User: Which surface of the target does this minibinder cover? The target is a LysR family transcriptional regulator from Roseobacteraceae, possibly a single domain of it.

Target sequence: MDITLIKTFIEVANTGSFVAARDRLFVTQSAISLRIQRLEGSLGHQLFTRSKAGAVLTAEGQQFEPYALSLLKVWEEARQKIQFLMAMSVRLASAHNIRSGRVWGFAGSMPYRSRCRN

Starting binder: DIDEEDKRMGDEYNAELRAKIREFQAKHRAAAGIPPDPDAELIDPEELTPEEHAKLNAIFAEYDRRFDELGQ

Predicted structure:
Amino acid sequence: MDITLIKTFIEVANTGSFVAARDRLFVTQSAISLRIQRLEGSLGHQLFTRSKAGAVLTAEGQQFEPYALSLLKVWEEARQKIQFLMAMSVRLASAHNIRSGRVWGFAGSMPYRSRCRN
Amino acid sequence: DIDEEDKRMGDEYNAELRAKIREFQAKHRAAAGIPPDPDAELIDPEELTPEEHAKLNAIFAEYDRRFDELGQ
Repeated sequence: MDITLIKTFIEVANTGSFVAARDRLFVTQSAISLRIQRLEGSLGHQLFTRSKAGAVLTAEGQQFEPYALSLLKVWEEARQKIQFLMAMSVRLASAHNIRSGRVWGFAGSMPYRSRCRN
Repeated sequence: DIDEEDKRMGDEYNAELRAKIREFQAKHRAAAGIPPDPDAELIDPEELTPEEHAKLNAIFAEYDRRFDELGQ
């Protein structure tokens, strides 16, 4: 499960519009559509119905929404905590007149991916 | 809220979209020598070609027109 799918679900639910979510997330329409399909596949249920009114939550989508918000909240809290610890490490390295490349060396290329949970 | 015809068209859109995505995924898996798996996770948007994205966008746009016809 990729947090990007959760963020996309929340944007579509909040705006009631696949187009508006696309514009807010700065991605293509097809990316929005595919991300929603991927999330629905992971849950085994349809979460949205496309209609004249735009994007409408199904009963399952309505039940999922509070969990999606909780997942995003926990994710963001974890990121903030990690960012704080990294900032403290940089300050300690600067105070000792030593700059460690390892503070930046693990970012972006870490082999850890969200797939390890599945 | 959603009347029966509106819901039916929404279901048709989802089915067409999913079928097309599965078609592209099958092409990518075949090109990589990966066996078919109907339970495989759907392909990531970043793995699709610009042409494949354009075809998905065209399906979205087609249903925009069809929904507009219902709303007249």

Model: It covers the target's helical face from Q29 to R38, nearby F18 and V19, and a strand and loop from T49 to K52. The binder reaches these with two helices and the loop between them. All structures and binding effects here are model predictions, not experimental findings.

User: With the starting binder as the template, what does I43H/H53Y do?

Model: It comes out far behind in the prediction. In the template, loop residue I43 only grazes the target, while H53, in the second helix, hydrogen-bonds to target S30. The variant has no reliable modelled placement, so its contacts cannot explain the result.

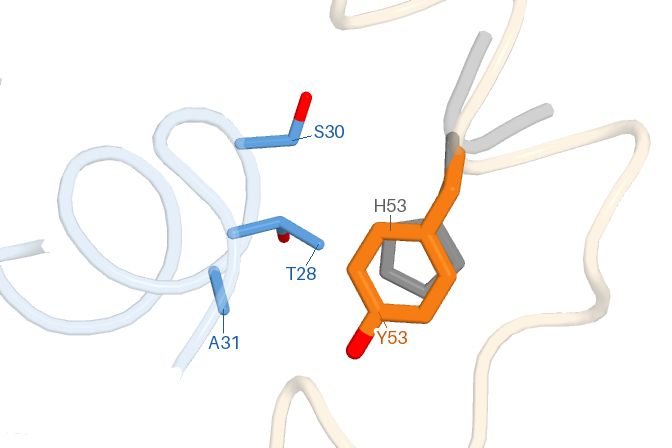
H53Y beside target T28, S30 and A31, with the old side chain gray, the new one orange and target residues blue. Each close-up shows one of several predicted models, with close polar atoms joined by dashes; the text follows the consensus of the predictions, so the two can differ.

User: What about H53F/F67W?

Model: This variant falls far behind. Binder F53 rests against target A31 but cannot make histidine's hydrogen bond to S30. W67 keeps phenylalanine's contacts with target R50, S51 and K52, while binder I21, L48 and L56 lose packing. The missing hydrogen bond may matter, though neither mutation is tested alone.

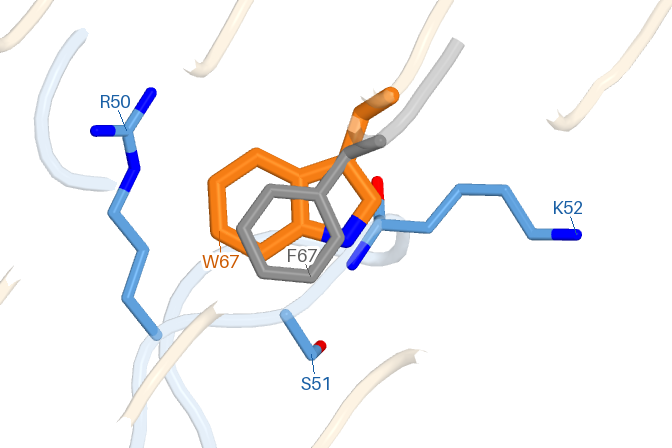
F67W with target R50, S51 and K52.

User: How does L42E/D44Q fare in the loop?

Model: The prediction puts it far behind. Binder L42 lies against target L34, Q37 and R38, whereas glutamate keeps only R38. Q44 gives up aspartate's salt bridge to that arginine. One plausible cost is the loss of nonpolar cover over target L34.

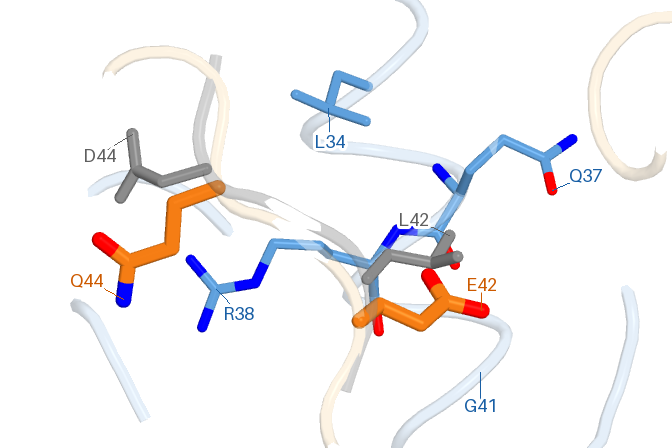
L42E/D44Q with target L34, Q37 and R38.

User: And L17Y/D44N?

Model: It ends up far behind the template. In the first helix, Y17 touches target S33 and Q37 just as leucine does. N44 trades the salt bridge to target R38 for a hydrogen bond, and binder I2 leaves target S51. These modest changes do not readily explain so large a drop.

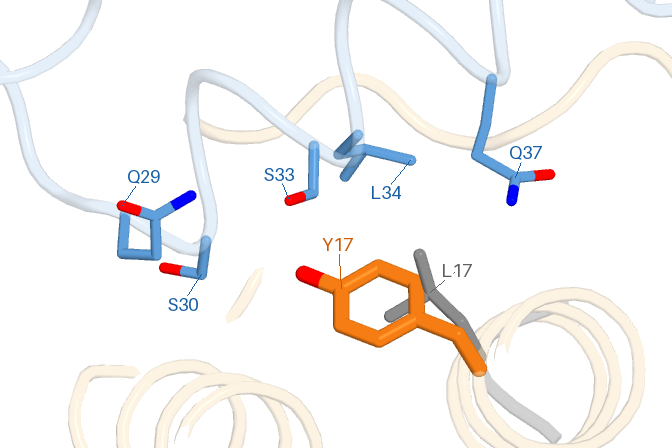
L17Y near target S33, L34 and Q37.

User: What happens with N14S/F60D?

Model: It comes out behind. Binder S14 adds a hydrogen bond to target Q46, which asparagine only brushes. D60 bonds to target S33 and still meets Q29, but loses the ring's contacts with F18, V19 and R50. That partly nonpolar patch probably suits an aromatic better than a small acid.

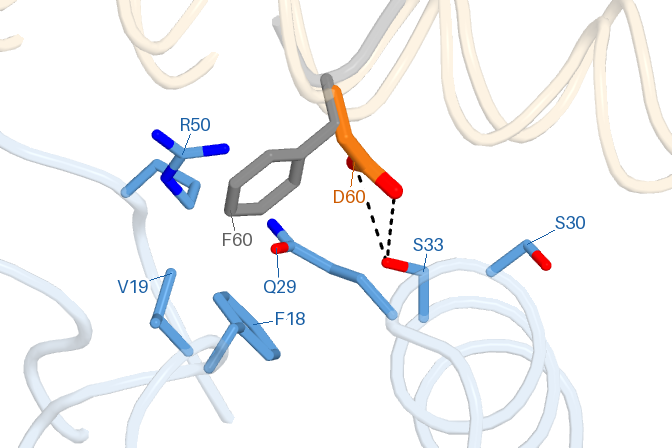
F60D among target F18, V19, Q29, S33 and R50.

User: What does G10W do by itself?

Model: It lands far behind in the prediction. Glycine hardly reaches target R50, while tryptophan lies against F18, T49 and R50. However, binder I2 and D6 lose target S51, and D6 loses its bond to the K52 backbone. In this template, the added bulk seems to displace the start of the first helix.

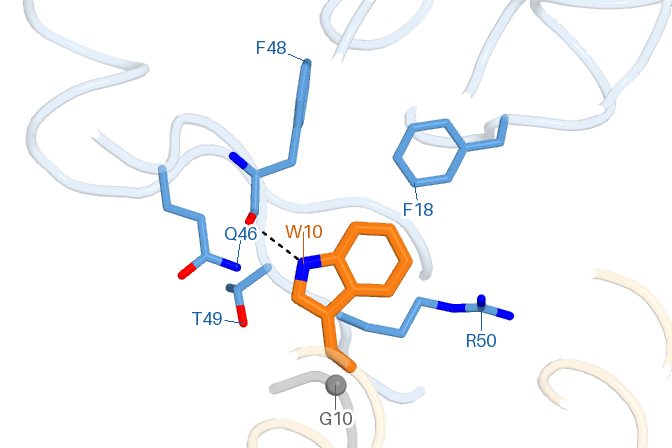
G10W beside target F18, T49 and R50.

User: How about D6W/N14S?

Model: This pair comes out far behind. The template's D6 touches target S51 and K52 and bonds to the K52 backbone, while N14 contributes little contact. The variant's placement is too uncertain to show what replaces them.

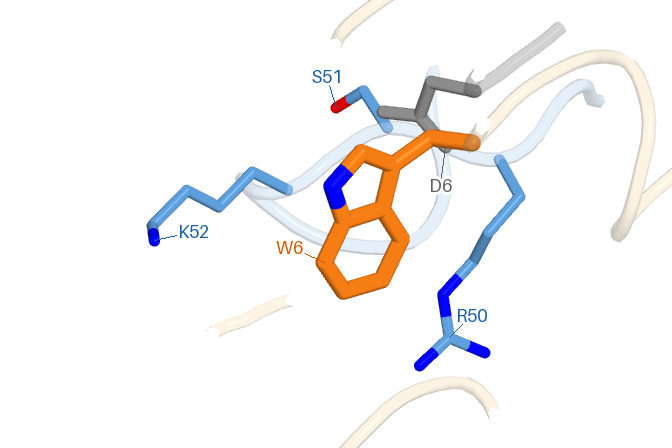
D6W with target R50, S51 and K52.

User: Where does I43W/L56I land?

Model: Behind the template. Binder W43 stays at the fringe of the interface despite its size. I56 keeps leucine's contact with target S30 and adds L34, but binder E41 loses its salt bridge to target R38. The contacts give no clear cause.

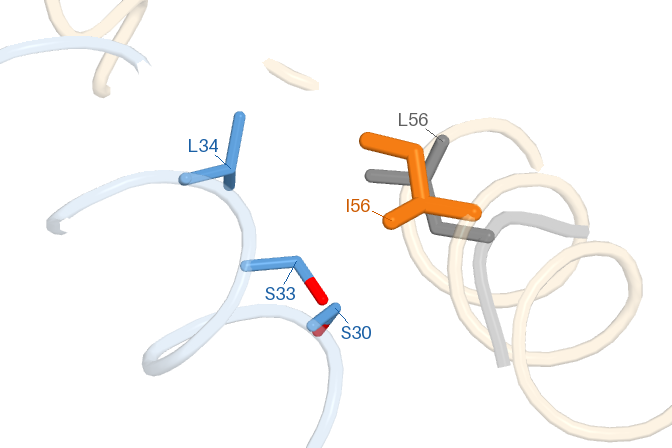
L56I near target S30, S33 and L34.

User: What about P45D?

Model: It comes out ahead in the prediction and becomes the template. Aspartate keeps proline's contacts with target A31 and L34, and also reaches R35 to form a salt bridge. That charge pairing apparently outweighs the loss of two links to target R38, the salt bridge from binder E41 and the backbone bond from L42.

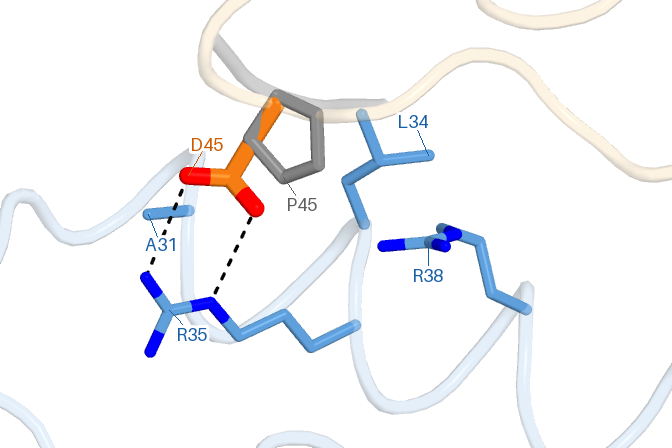
P45D with target A31, L34, R35 and R38.

User: What does I43S do to that template?

Model: The variant slips behind. Both side chains only skim target L34 and R38, so the contacts offer no explanation. Isoleucine might help shape the binder's own loop.

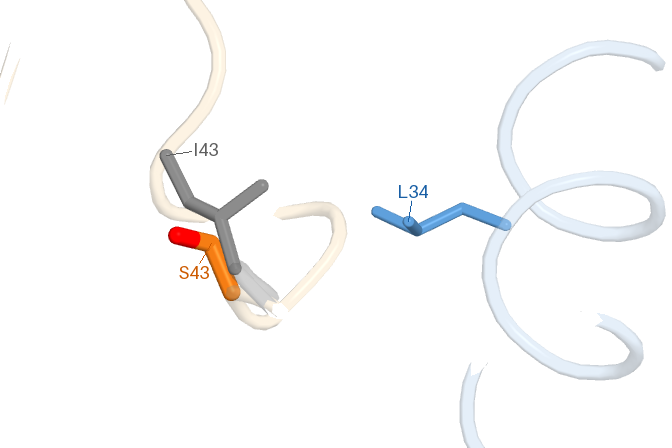
I43S near target L34.

User: And D6Y/L42V?

Model: The prediction places it behind. Binder Y6 touches target S51 and K52 but lacks aspartate's bond to the K52 backbone. The shorter V42 gains a backbone bond to target R38 and loses Q37. Binder Y13 and F60 also lose interactions with target R50, and F60 leaves F18, so the cost may be spread across the interface.

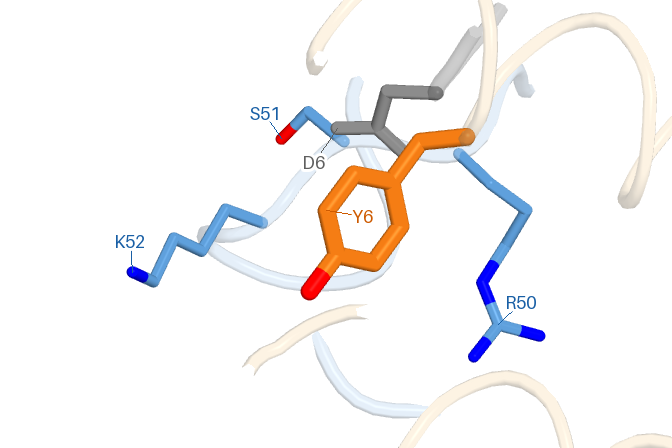
D6Y beside target R50, S51 and K52.

User: How does G10Q/F60W compare?

Model: It trails the template. Binder Q10 reaches target T49 and R50 and bonds to the R50 backbone. W60 keeps target V19 and Q29 but loses F18 and R50. Binder N14 and Y63 gain contacts while D6 and Y13 lose some. Neither new side chain covers target F18, which may be the weakness.

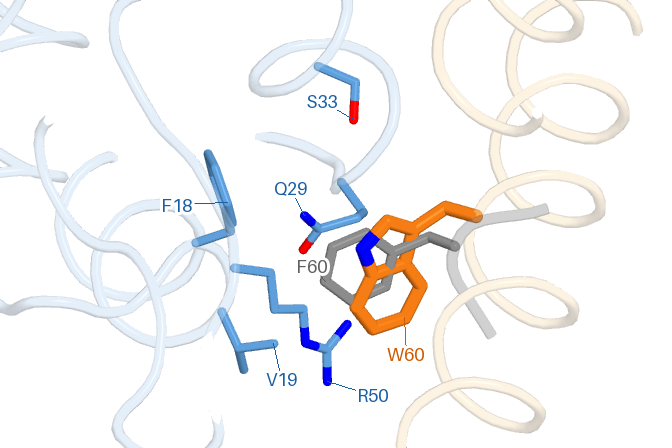
F60W among target F18, V19, Q29 and R50.

User: What about G10W/F60W?

Model: This variant comes out ahead and is the new template. Binder W10, where glycine offers almost nothing, lies against target F18, T49 and R50 and bonds to the F48 backbone. W60 keeps target F18 and Q29, giving up V19 and R50. Binder D11 and N14 gain hydrogen bonds to target Q46 and Q37 respectively, though D6 and Y13 lose contacts.

The tryptophans appear to work together around target F18, since each falls behind without the other. The earlier G10W variant also lacks D45, however, so that comparison is imperfect.

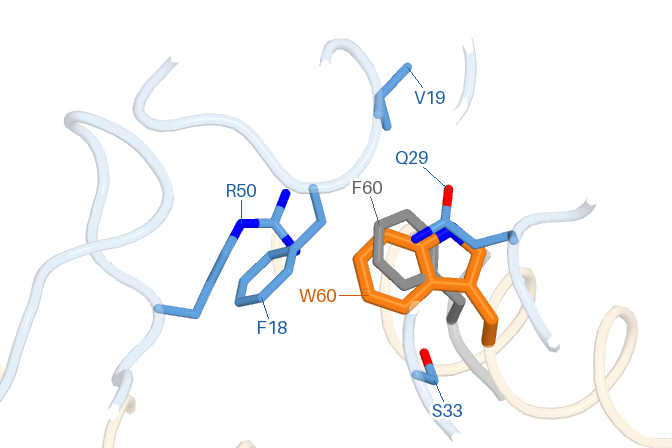
F60W with target F18, V19, Q29 and R50.

User: What is the effect of L48R/N57I?

Model: It drops far behind, with no dependable placement on the target. In the template, L48 just grazes target L34, and N57 hydrogen-bonds to both the side chain and backbone of target S30. Isoleucine's side chain cannot do that, and arginine adds positive charge near an already basic surface. Either could contribute.

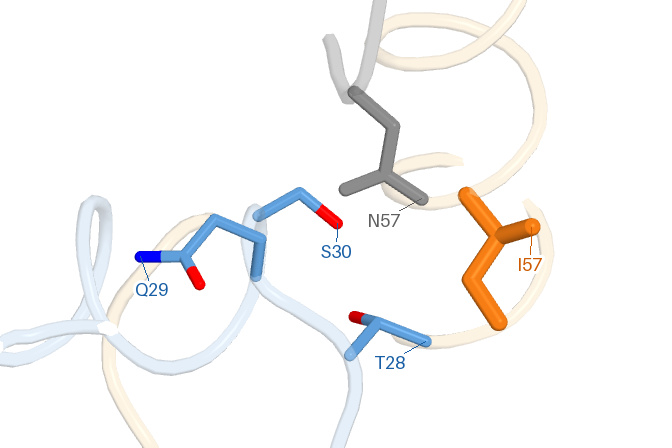
N57I beside target T28, Q29 and S30, with the variant laid onto the earlier design's pose.

User: And L48K/D64N?

Model: Far behind is where the prediction puts it. Binder K48 finds no lasting partner, and N64 reduces the salt bridge with target R50 to a hydrogen bond. Despite gains for binder N14, L17 and R18, W10 loses target F48 and T49, and D6 loses a salt bridge to K52. Both mutations make the binder less negative, which probably suits this basic surface poorly.

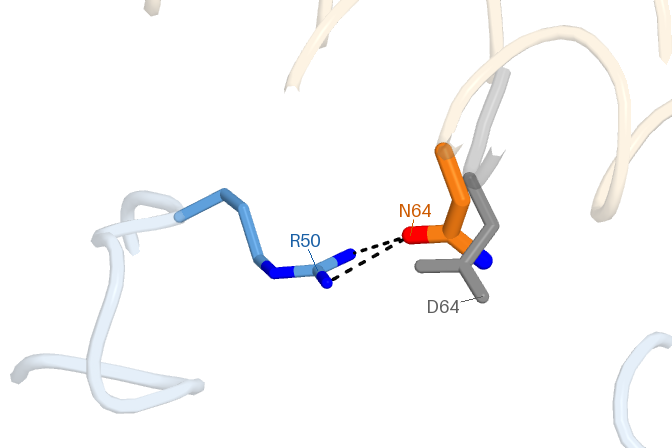
D64N next to target R50.

User: How does D44S/N57D turn out?

Model: It comes out ahead and is carried forward. Binder S44 gives up the salt bridge to target R38, but also removes a negative charge near target D2. D57 preserves asparagine's hydrogen bonds to target S30, and binder H53 gains contact with target T28. Relieved repulsion or a better fit around S30 could be responsible, but the mutations are not separated.

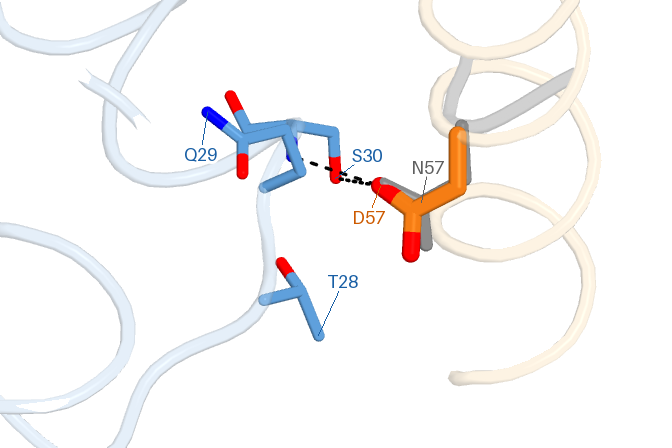
N57D with target T28, Q29 and S30.

User: Which design is best overall?

Model: The one carrying G10W/D44S/P45D/N57D/F60W, which comes out far ahead of the start and has a confidently predicted interface.

Final binder: DIDEEDKRMWDEYNAELRAKIREFQAKHRAAAGIPPDPDAELISDEELTPEEHAKLDAIWAEYDRRFDELGQ

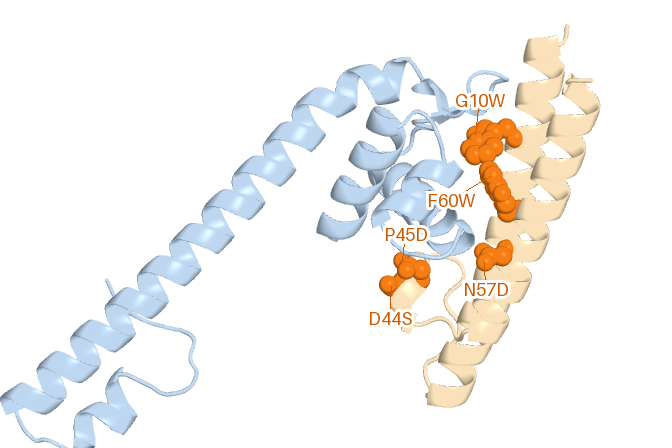
The whole final complex, with the target pale blue, the binder pale orange and side chains that differ from the start as orange spheres.

User: So what does this target want from a binder?

Model: The predictions favor tryptophans at binder positions 10 and 60 together, around target F18. They favor acids facing the target's basic residues: D45 to R35, D64 to R50 and D6 to K52. The salt bridges to target R38 appear dispensable. Target S30 seems to want hydrogen-bonding partners, supplied by binder H53 and D57, while binder I21 and L42 cover target L34 and F67 lies along R50 to K52.

The predictions argue against serine at binder position 43, and against tryptophan at 10 without its partner. On weaker evidence from paired mutations, they also disfavor bulky aromatics at 6, positive charge at 48, a small acid at 60, and nonpolar replacements at 53 or 57.